# Reviewing a nanobody interface on a VapC family toxin

## The starting design and how it sat

The starting design was a 112-residue nanobody (VHH) directed at a VapC family toxin, from a type II toxin-antitoxin system of Alphaproteobacteria.

Target sequence: MKFVLADTSVWIDHFRASSPEFDAELRRKNVLMHEFVKGELSLGNLARRRLALAMLDRLDGISTARNSEVLELVEENKLFGRGIGWVDVHLLASLRLRADVRLWTRDKRLYRAAEDLGFGVSGLH

Starting nanobody: EVQLVESGGGLVQAGGSLRLSCVASGITPSSITQAWYRQPPGNERDWVATIGEIFPFKADSVKGRFTVSRDNAKNTLYLQMNSLEPEDTATYYCWDVESRIWGQGTLVTVSS

The predicted pose of the binder on its target:
């Protein structure tokens, strides 16, 4: 998997204390941004907010699935009741549409859901 | 088992058009979502377009020039490529979202 899609928690951790591995992916332009992750980050108290948001705006985007497609994914794969949120299932729906993107998450429940769907995953440790 | 066979590649001059086909067999009818990728010489495969059940998605580099479509009765995915540029030279692959199976590819060469 060449590209990486990081959830909101990974981005928050990166802003607090950057990791060499995630920085390397950013420098290679391998990190894709989902518009809903950007939206969640924009609601937080970001240090150097304008600089952070400007950097996020320069990232290449991943396609957003339609809400009806996301709801279908939830039902067909029994993603309900697993402690993952709406933005999380939107990330899974966007990953489903790509062969070349892996998920980066620190949430064990999202990690497992992505594995069950056969997606590449990283970020637990 | 899912099998995908691409066709329609060839040599075309810049500004020209081609239509690629991907014929699928062994597909289950519950959800049919497929994509086109391309691999330029010496490079990695790049995403071109995906067709979902309702709405197509396209890479920014091909917006306005390429159209993805499907004939479900024939289990065939199409890529209509217009206003071709030398940078579009690549082997074009189709990919089945559910099975994650690739086709063998069809070569497109765009000369200037």
């Amino acid at each position: 998997m060449k590209f990486v899609l990081a959830d909101t928690s990974v981005w928050i951790d990166h802003f607090r204390a950057s990791s060499p591995e995630f920085d390397a992916e950013l420098r290679r332009k391998n990190v894709l941004m989902h518009e809903f992750v950007k939206g969640e980050l924009s609601l937080g108290n970001l240090a150097r907010r304008r600089l952070a948001l400007a950097m996020l705006d320069r990232l290449d985007g991943i396609s957003t699935a339609r809400n009806s497609e996301v709801l279908e994914l939830v039902e067909e794969n029994k993603l309900f009741g697993r402690g993952i949120g709406w933005v999380d299932v939107h990330l899974l729906a966007s990953l489903r549409l790509r062969a070349d993107v892996r998920l980066w998450t620190r949430d064990k429940r999202l990690y497992r859901a992505a594995e069950d769907l056969g997606f590449g995953v990283s970020g637990l440790h | 088992e899912v099998q995908l066979v691409e066709s329609g590649g060839g040599l075309v001059q810049a500004g020209g058009s081609l239509r690629l086909s991907c014929v699928a067999s062994g597909i289950t009818p519950s959800s049919i979502t497929q994509a086109w990728y391309r691999q330029p010489p010496g490079n990695e495969r790049d995403w071109v377009a995906t067709i979902g059940e309702i709405f197509p998605f396209k890479a920014d580099s091909v917006k306005g020039r390429f159209t993805v479509s499907r004939d479900n009765a024939k289990n065939t995915l199409y890529l209509q490529m217009n206003s071709l540029e030398p940078e579009d030279t690549a082997t074009y692959y189709c990919w089945d979202v559910e099975s994650r199976i690739w086709g063998q590819g069809t070569l497109v060469t765009v000369s200037s």

All structures and binding outcomes here were computed, and none was measured. Residues are numbered sequentially along each chain, not by an antibody scheme.

The nanobody's framework lay against a target loop. Its Trp47 packed on target Arg98, its Trp102 on target Ala99, and its Tyr37 packed on and hydrogen-bonded to target Ala99 and Asp100. In CDR3, Trp95 rested on target Arg98 and Ala99, Val97 met target Arg96, and Arg100 hydrogen-bonded to the backbone of target Arg98. In CDR2, Phe55 lay on target Arg66, Phe57 touched target Ser63 and Leu97, and Glu53 sat near the like-charged target Glu72.

Each candidate carried one swap and was compared with the current lead, initially this design.

## CDR3 and CDR2 around the target's arginines

Predicted binding after E98Y was about the same. Glu98, in the binder's CDR3, had no steady target contact, whereas the tyrosine packed on target Arg96, and binder Trp95 also reached target Leu97. Aromatic rings can lie well against arginine, but the added packing brought no clear benefit, and the swap was not kept.

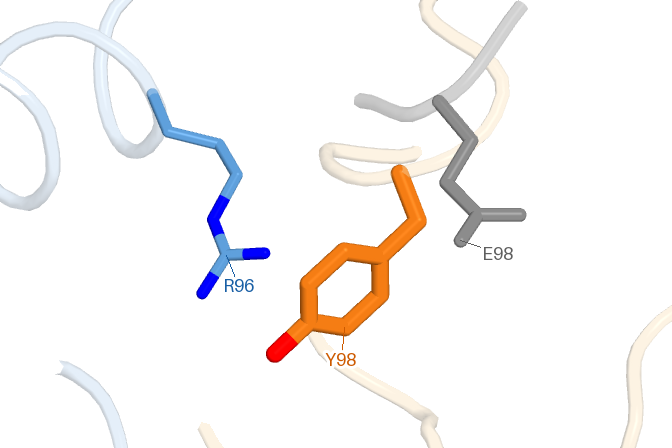
E98Y beside target Arg96, with the old side chain gray, the new one orange and target residues blue, as in all the close-ups. The close-ups each come from a single predicted structure, whose polar contacts are dashed; some don't hold up in repeat predictions, and the text doesn't count them.

F55K on the binder sent modelled binding down. The CDR2 phenylalanine had packed on target Arg66, and with lysine there was no reliable pose. Replacing a ring with a positive charge beside an arginine probably traded packing for repulsion.

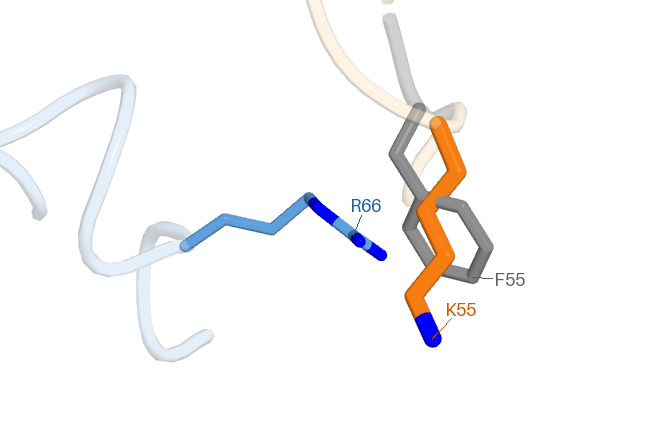
F55K near target Arg66, with the variant laid onto the earlier design's pose.

The thing to know about F57M is that it left the predicted interaction about where it was. Methionine kept the CDR2 phenylalanine's contact with target Ser63 but lost target Leu97, which binder Trp95 picked up. A flexible hydrophobic chain apparently did about as well as the plain ring, and the starting design remained the current lead.

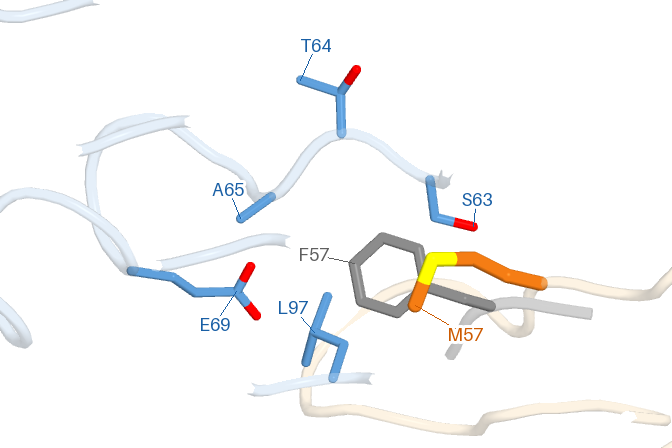
F57M among target Ser63, Thr64, Ala65, Glu69 and Leu97.

Computed binding after W95R was far weaker. The CDR3 tryptophan had covered target Arg98 and Ala99, and the arginine candidate could not be placed with confidence. It likely lost a broad packing surface while bringing positive charge to an already positive patch.

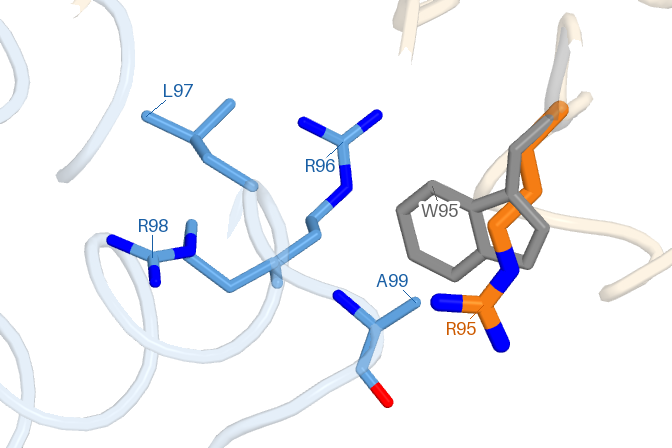
W95R by target Arg96, Leu97, Arg98 and Ala99, with the variant laid onto the earlier design's pose.

With I54S, predicted binding rose sharply. Isoleucine in CDR2 had only grazed target Arg66, Ser68 and Glu69, while serine hydrogen-bonded to Arg66. Binder Trp95 and Val97 gained packing on target Leu97, binder Arg100 gained a hydrogen bond to the backbone of target Arg96, and binder Glu53 no longer sat close to target Glu72. A small polar residue seems to have suited this charged surface and let the whole nanobody settle better. This candidate became the current lead.

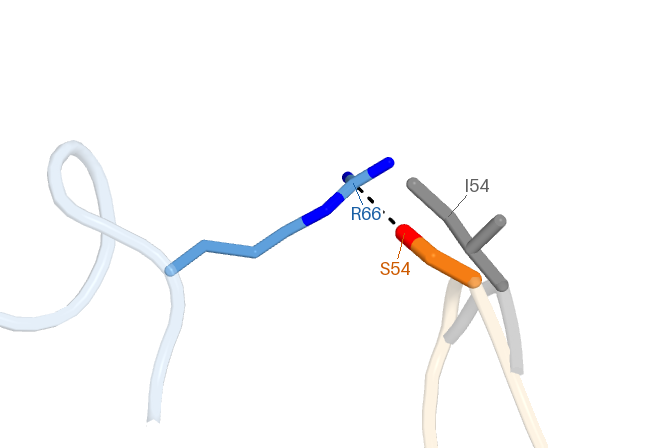
I54S beside target Arg66, with the old binder laid onto the new pose.

## CDR3 along target Arg96 to Ala99

E98L weakened the modelled interaction. In the current lead, binder Glu98 now formed a salt bridge with target Arg96, a residue that leucine hardly reached. Binder Arg100 also lost its hydrogen bonds to the backbone of target Arg96 and Arg98. The salt bridge may have steadied CDR3, which would explain why glutamate was replaceable earlier, when it had no steady partner.

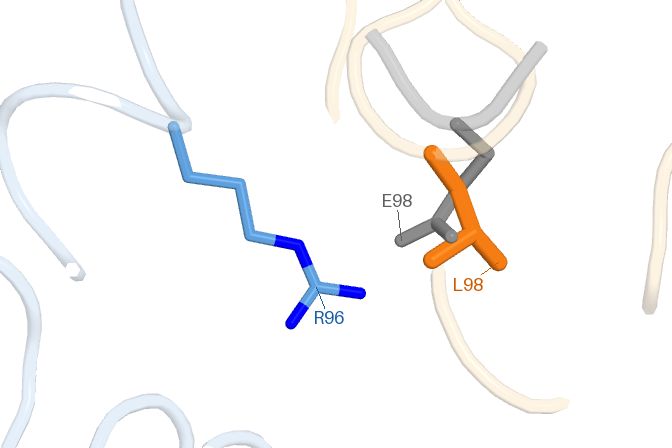
E98L beside target Arg96.

Binding after R100D was predicted to be much weaker. The CDR3 arginine had hydrogen-bonded to the backbone of target Arg96 and Arg98, and the aspartate candidate had no dependable pose. Aspartate is short and negative, and presumably could not stand in as a donor to backbone carbonyls.

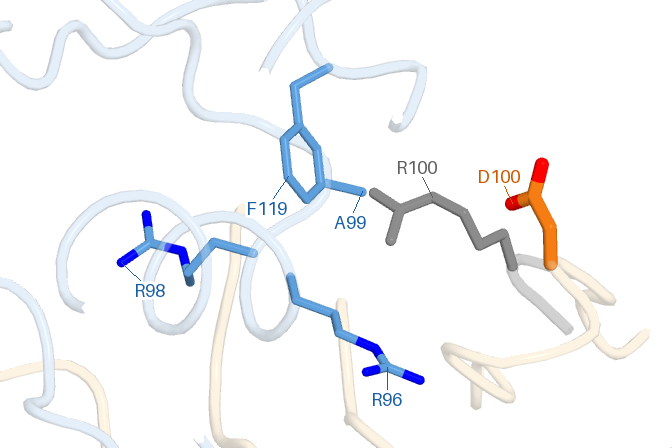
R100D near target Arg96, Arg98, Ala99 and Phe119.

R100K took computed binding below the current lead. Lysine hydrogen-bonded to the backbone of target Leu117 in place of Arg96 and Arg98. Binder Ser54 gained a hydrogen bond to target Glu69, but binder Trp95 and Val97 came off target Leu97. Keeping the charge apparently limited the damage without preserving this arrangement of CDR3.

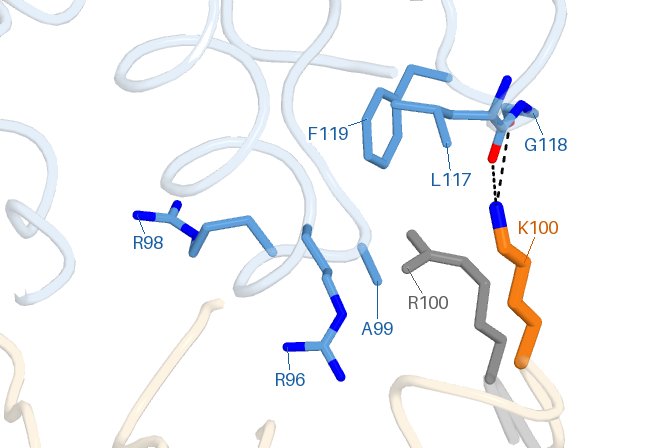
R100K among target Arg96, Arg98, Ala99, Leu117, Gly118 and Phe119.

The thing to know about W95F is that it greatly weakened the predicted interaction. Binder Trp95 now spanned target Leu97, Arg98 and Ala99, and phenylalanine yielded no trustworthy pose. Being aromatic was not enough, which suggests that the size or shape of the indole ring mattered.

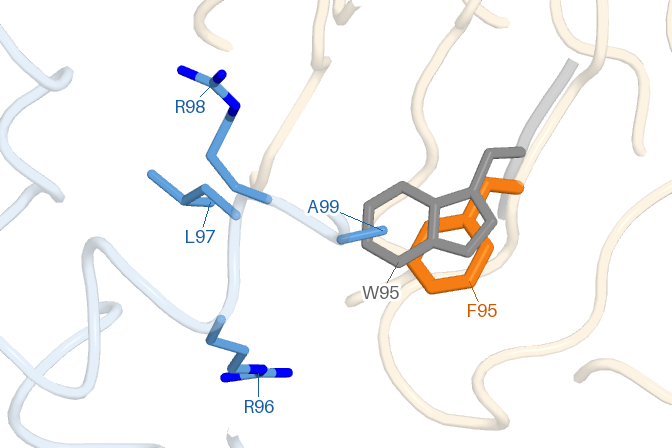
W95F against target Arg96, Leu97, Arg98 and Ala99.

Modelled binding after W95D was also far weaker. The tryptophan's packing on target Leu97, Arg98 and Ala99 gave way to an uncertain pose, although aspartate complemented the charge of the nearby arginines. Since a base, an acid and a smaller ring had all fared badly, lost packing was the likeliest common cause. The I54S design stayed the current lead.

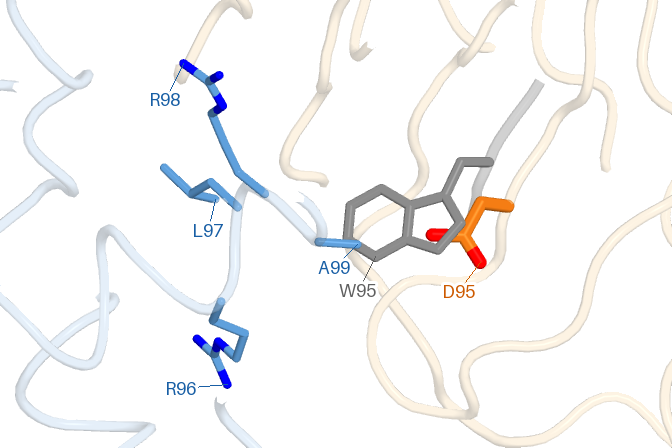
W95D against target Arg96, Leu97, Arg98 and Ala99.

## The surfaces around target Glu69 and Gly118

F57Y on the binder moved predicted binding up. Phenylalanine had by now packed only on target Ser63. Tyrosine packed on target Ser63, Ala65, Glu69 and Leu97, and hydrogen-bonded to Glu69 and the backbone of Arg66. Its hydroxyl probably anchored the ring in this partly polar site.

Contacts elsewhere rearranged. Binder Thr50 packed on target Leu97 and hydrogen-bonded to its backbone, while binder Trp95 and Val97 let go of that leucine. Binder Arg100 left the backbone of target Arg96, and binder Glu53 came near the like-charged target Glu69. The I54S/F57Y design became the current lead.

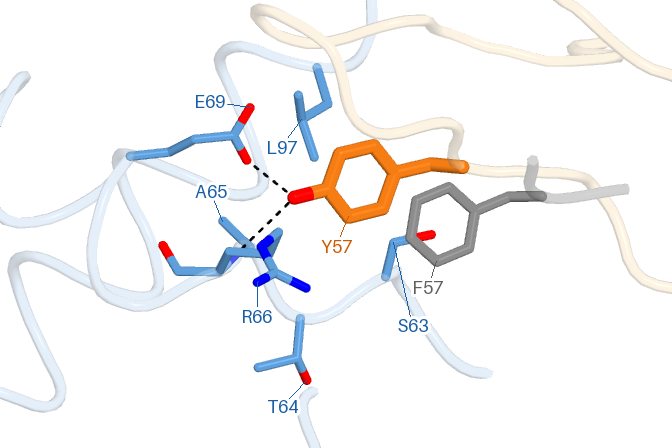
F57Y among target Ser63, Thr64, Ala65, Arg66, Glu69 and Leu97.

R100L greatly weakened the computed interaction. In this lead, binder Arg100 hydrogen-bonded to the backbone of target Leu117 and Gly118 and packed on Gly118. Leucine held no lasting contact, likely because it lacked the reach and positive tip to engage that backbone.

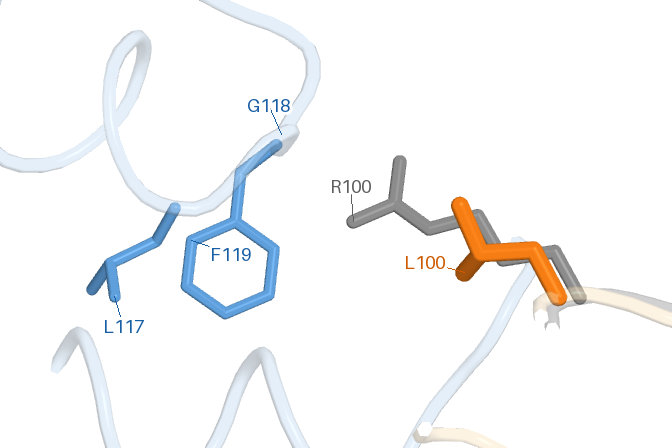
R100L near target Leu117, Gly118 and Phe119.

Predicted binding after R100K, this time on the I54S/F57Y design, was about unchanged. Lysine only brushed target Leu117 and Gly118, so the contacts did not explain why it matched arginine. Positive charge may have counted for more than specific hydrogen bonds once binder Tyr57 was in place. Arginine was retained.

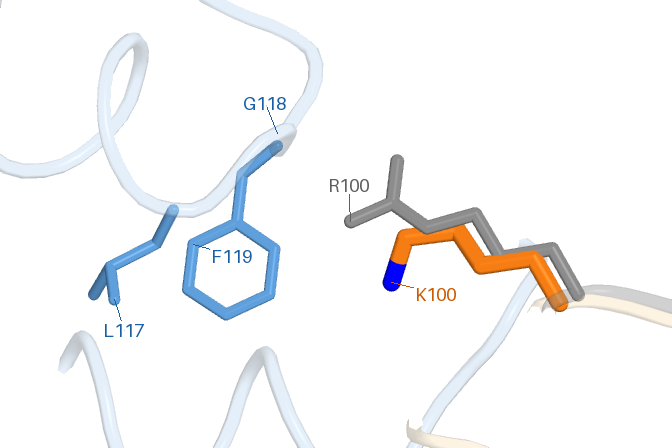
R100K near target Leu117, Gly118 and Phe119.

With F55Y, modelled binding stayed flat. Tyrosine packed on target Arg66 as the binder's phenylalanine had, and added no hydrogen bond. The ring appeared to be what mattered here, and the current lead kept phenylalanine.

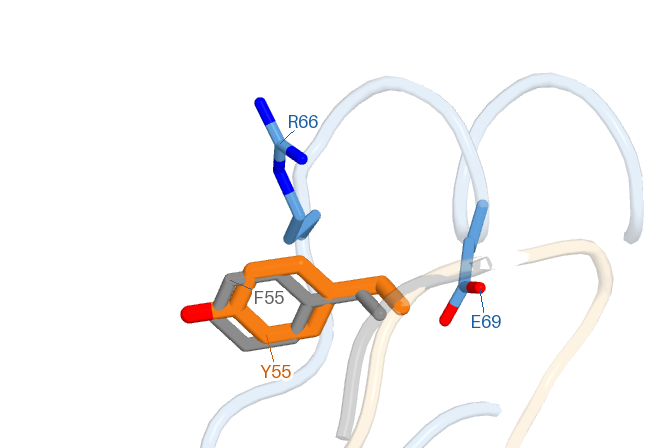
F55Y beside target Arg66 and Glu69.

The thing to know about Y57M is that it severely weakened the predicted interaction. Methionine kept only the packing on target Ser63, giving up the tyrosine's other contacts, and the pose shifted. Binder Thr50 lost its hold on target Leu97, and binder Tyr37 lost its hydrogen bond to target Asp100. New packing by binder Ser54 on target Arg66, and by binder Trp95 and Val97 on target Leu97, did not compensate. Methionine had earlier matched phenylalanine, so the tyrosine hydroxyl was probably the important difference.

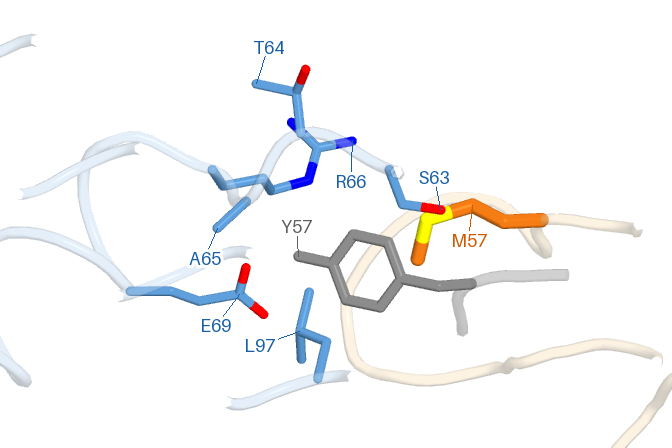
Y57M among target Ser63, Thr64, Ala65, Arg66, Glu69 and Leu97.

## CDR1 between target Glu69 and Arg96

Computed binding after T33Y was stronger. Threonine in CDR1 had hydrogen-bonded to target Arg96. Tyrosine kept a bond to that residue, added one to target Glu69, and packed on both as well as target Leu97. Binder Glu53 also ceased to lie close to target Glu69 and Glu72. The larger side chain seems to have bridged these helical residues while easing repulsion, and the swap was kept.

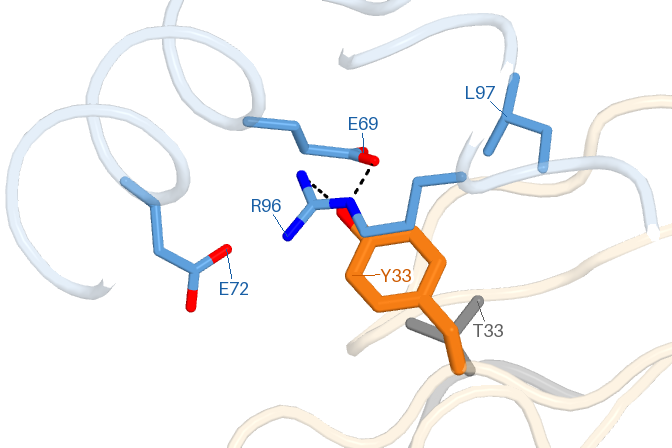
T33Y among target Glu69, Glu72, Arg96 and Leu97.

## What the predictions favor on this target

The best design was T33Y/I54S/F57Y. It had a confidently modelled interface and was predicted to bind far better than the starting design.

Final nanobody: EVQLVESGGGLVQAGGSLRLSCVASGITPSSIYQAWYRQPPGNERDWVATIGESFPYKADSVKGRFTVSRDNAKNTLYLQMNSLEPEDTATYYCWDVESRIWGQGTLVTVSS

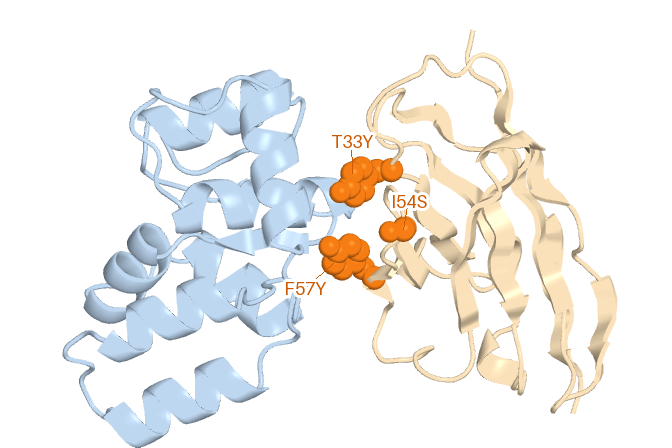
The whole final complex, with the target pale blue, the binder pale orange and the side chains that differ from the start as orange spheres.

The predictions favor tyrosines at binder positions 33 and 57, each able to pack on target Leu97 and hydrogen-bond to target Glu69. They favor tryptophan at binder 95, over target Arg98 and Ala99, and either phenylalanine or tyrosine at binder 55, against target Arg66. Small, polar serine was preferred to isoleucine at binder 54, although its hydrogen bond was not among the final design's main contacts.

Binder position 100 called for a long, positive side chain near target Leu117 and Gly118, with arginine more dependable than lysine. Glutamate at binder 98 was worth keeping when it could pair with target Arg96. Binder Tyr37, Glu44, Trp47, Thr50 and Trp102 also contacted the target in the final design, but were never varied.

The predictions argue against replacing binder Trp95, and against lysine at binder 55, methionine in place of tyrosine at 57, leucine at 98, and aspartate or leucine at 100. Overall, they favor rings that pack broadly, with hydroxyls where the target offers a partner for them.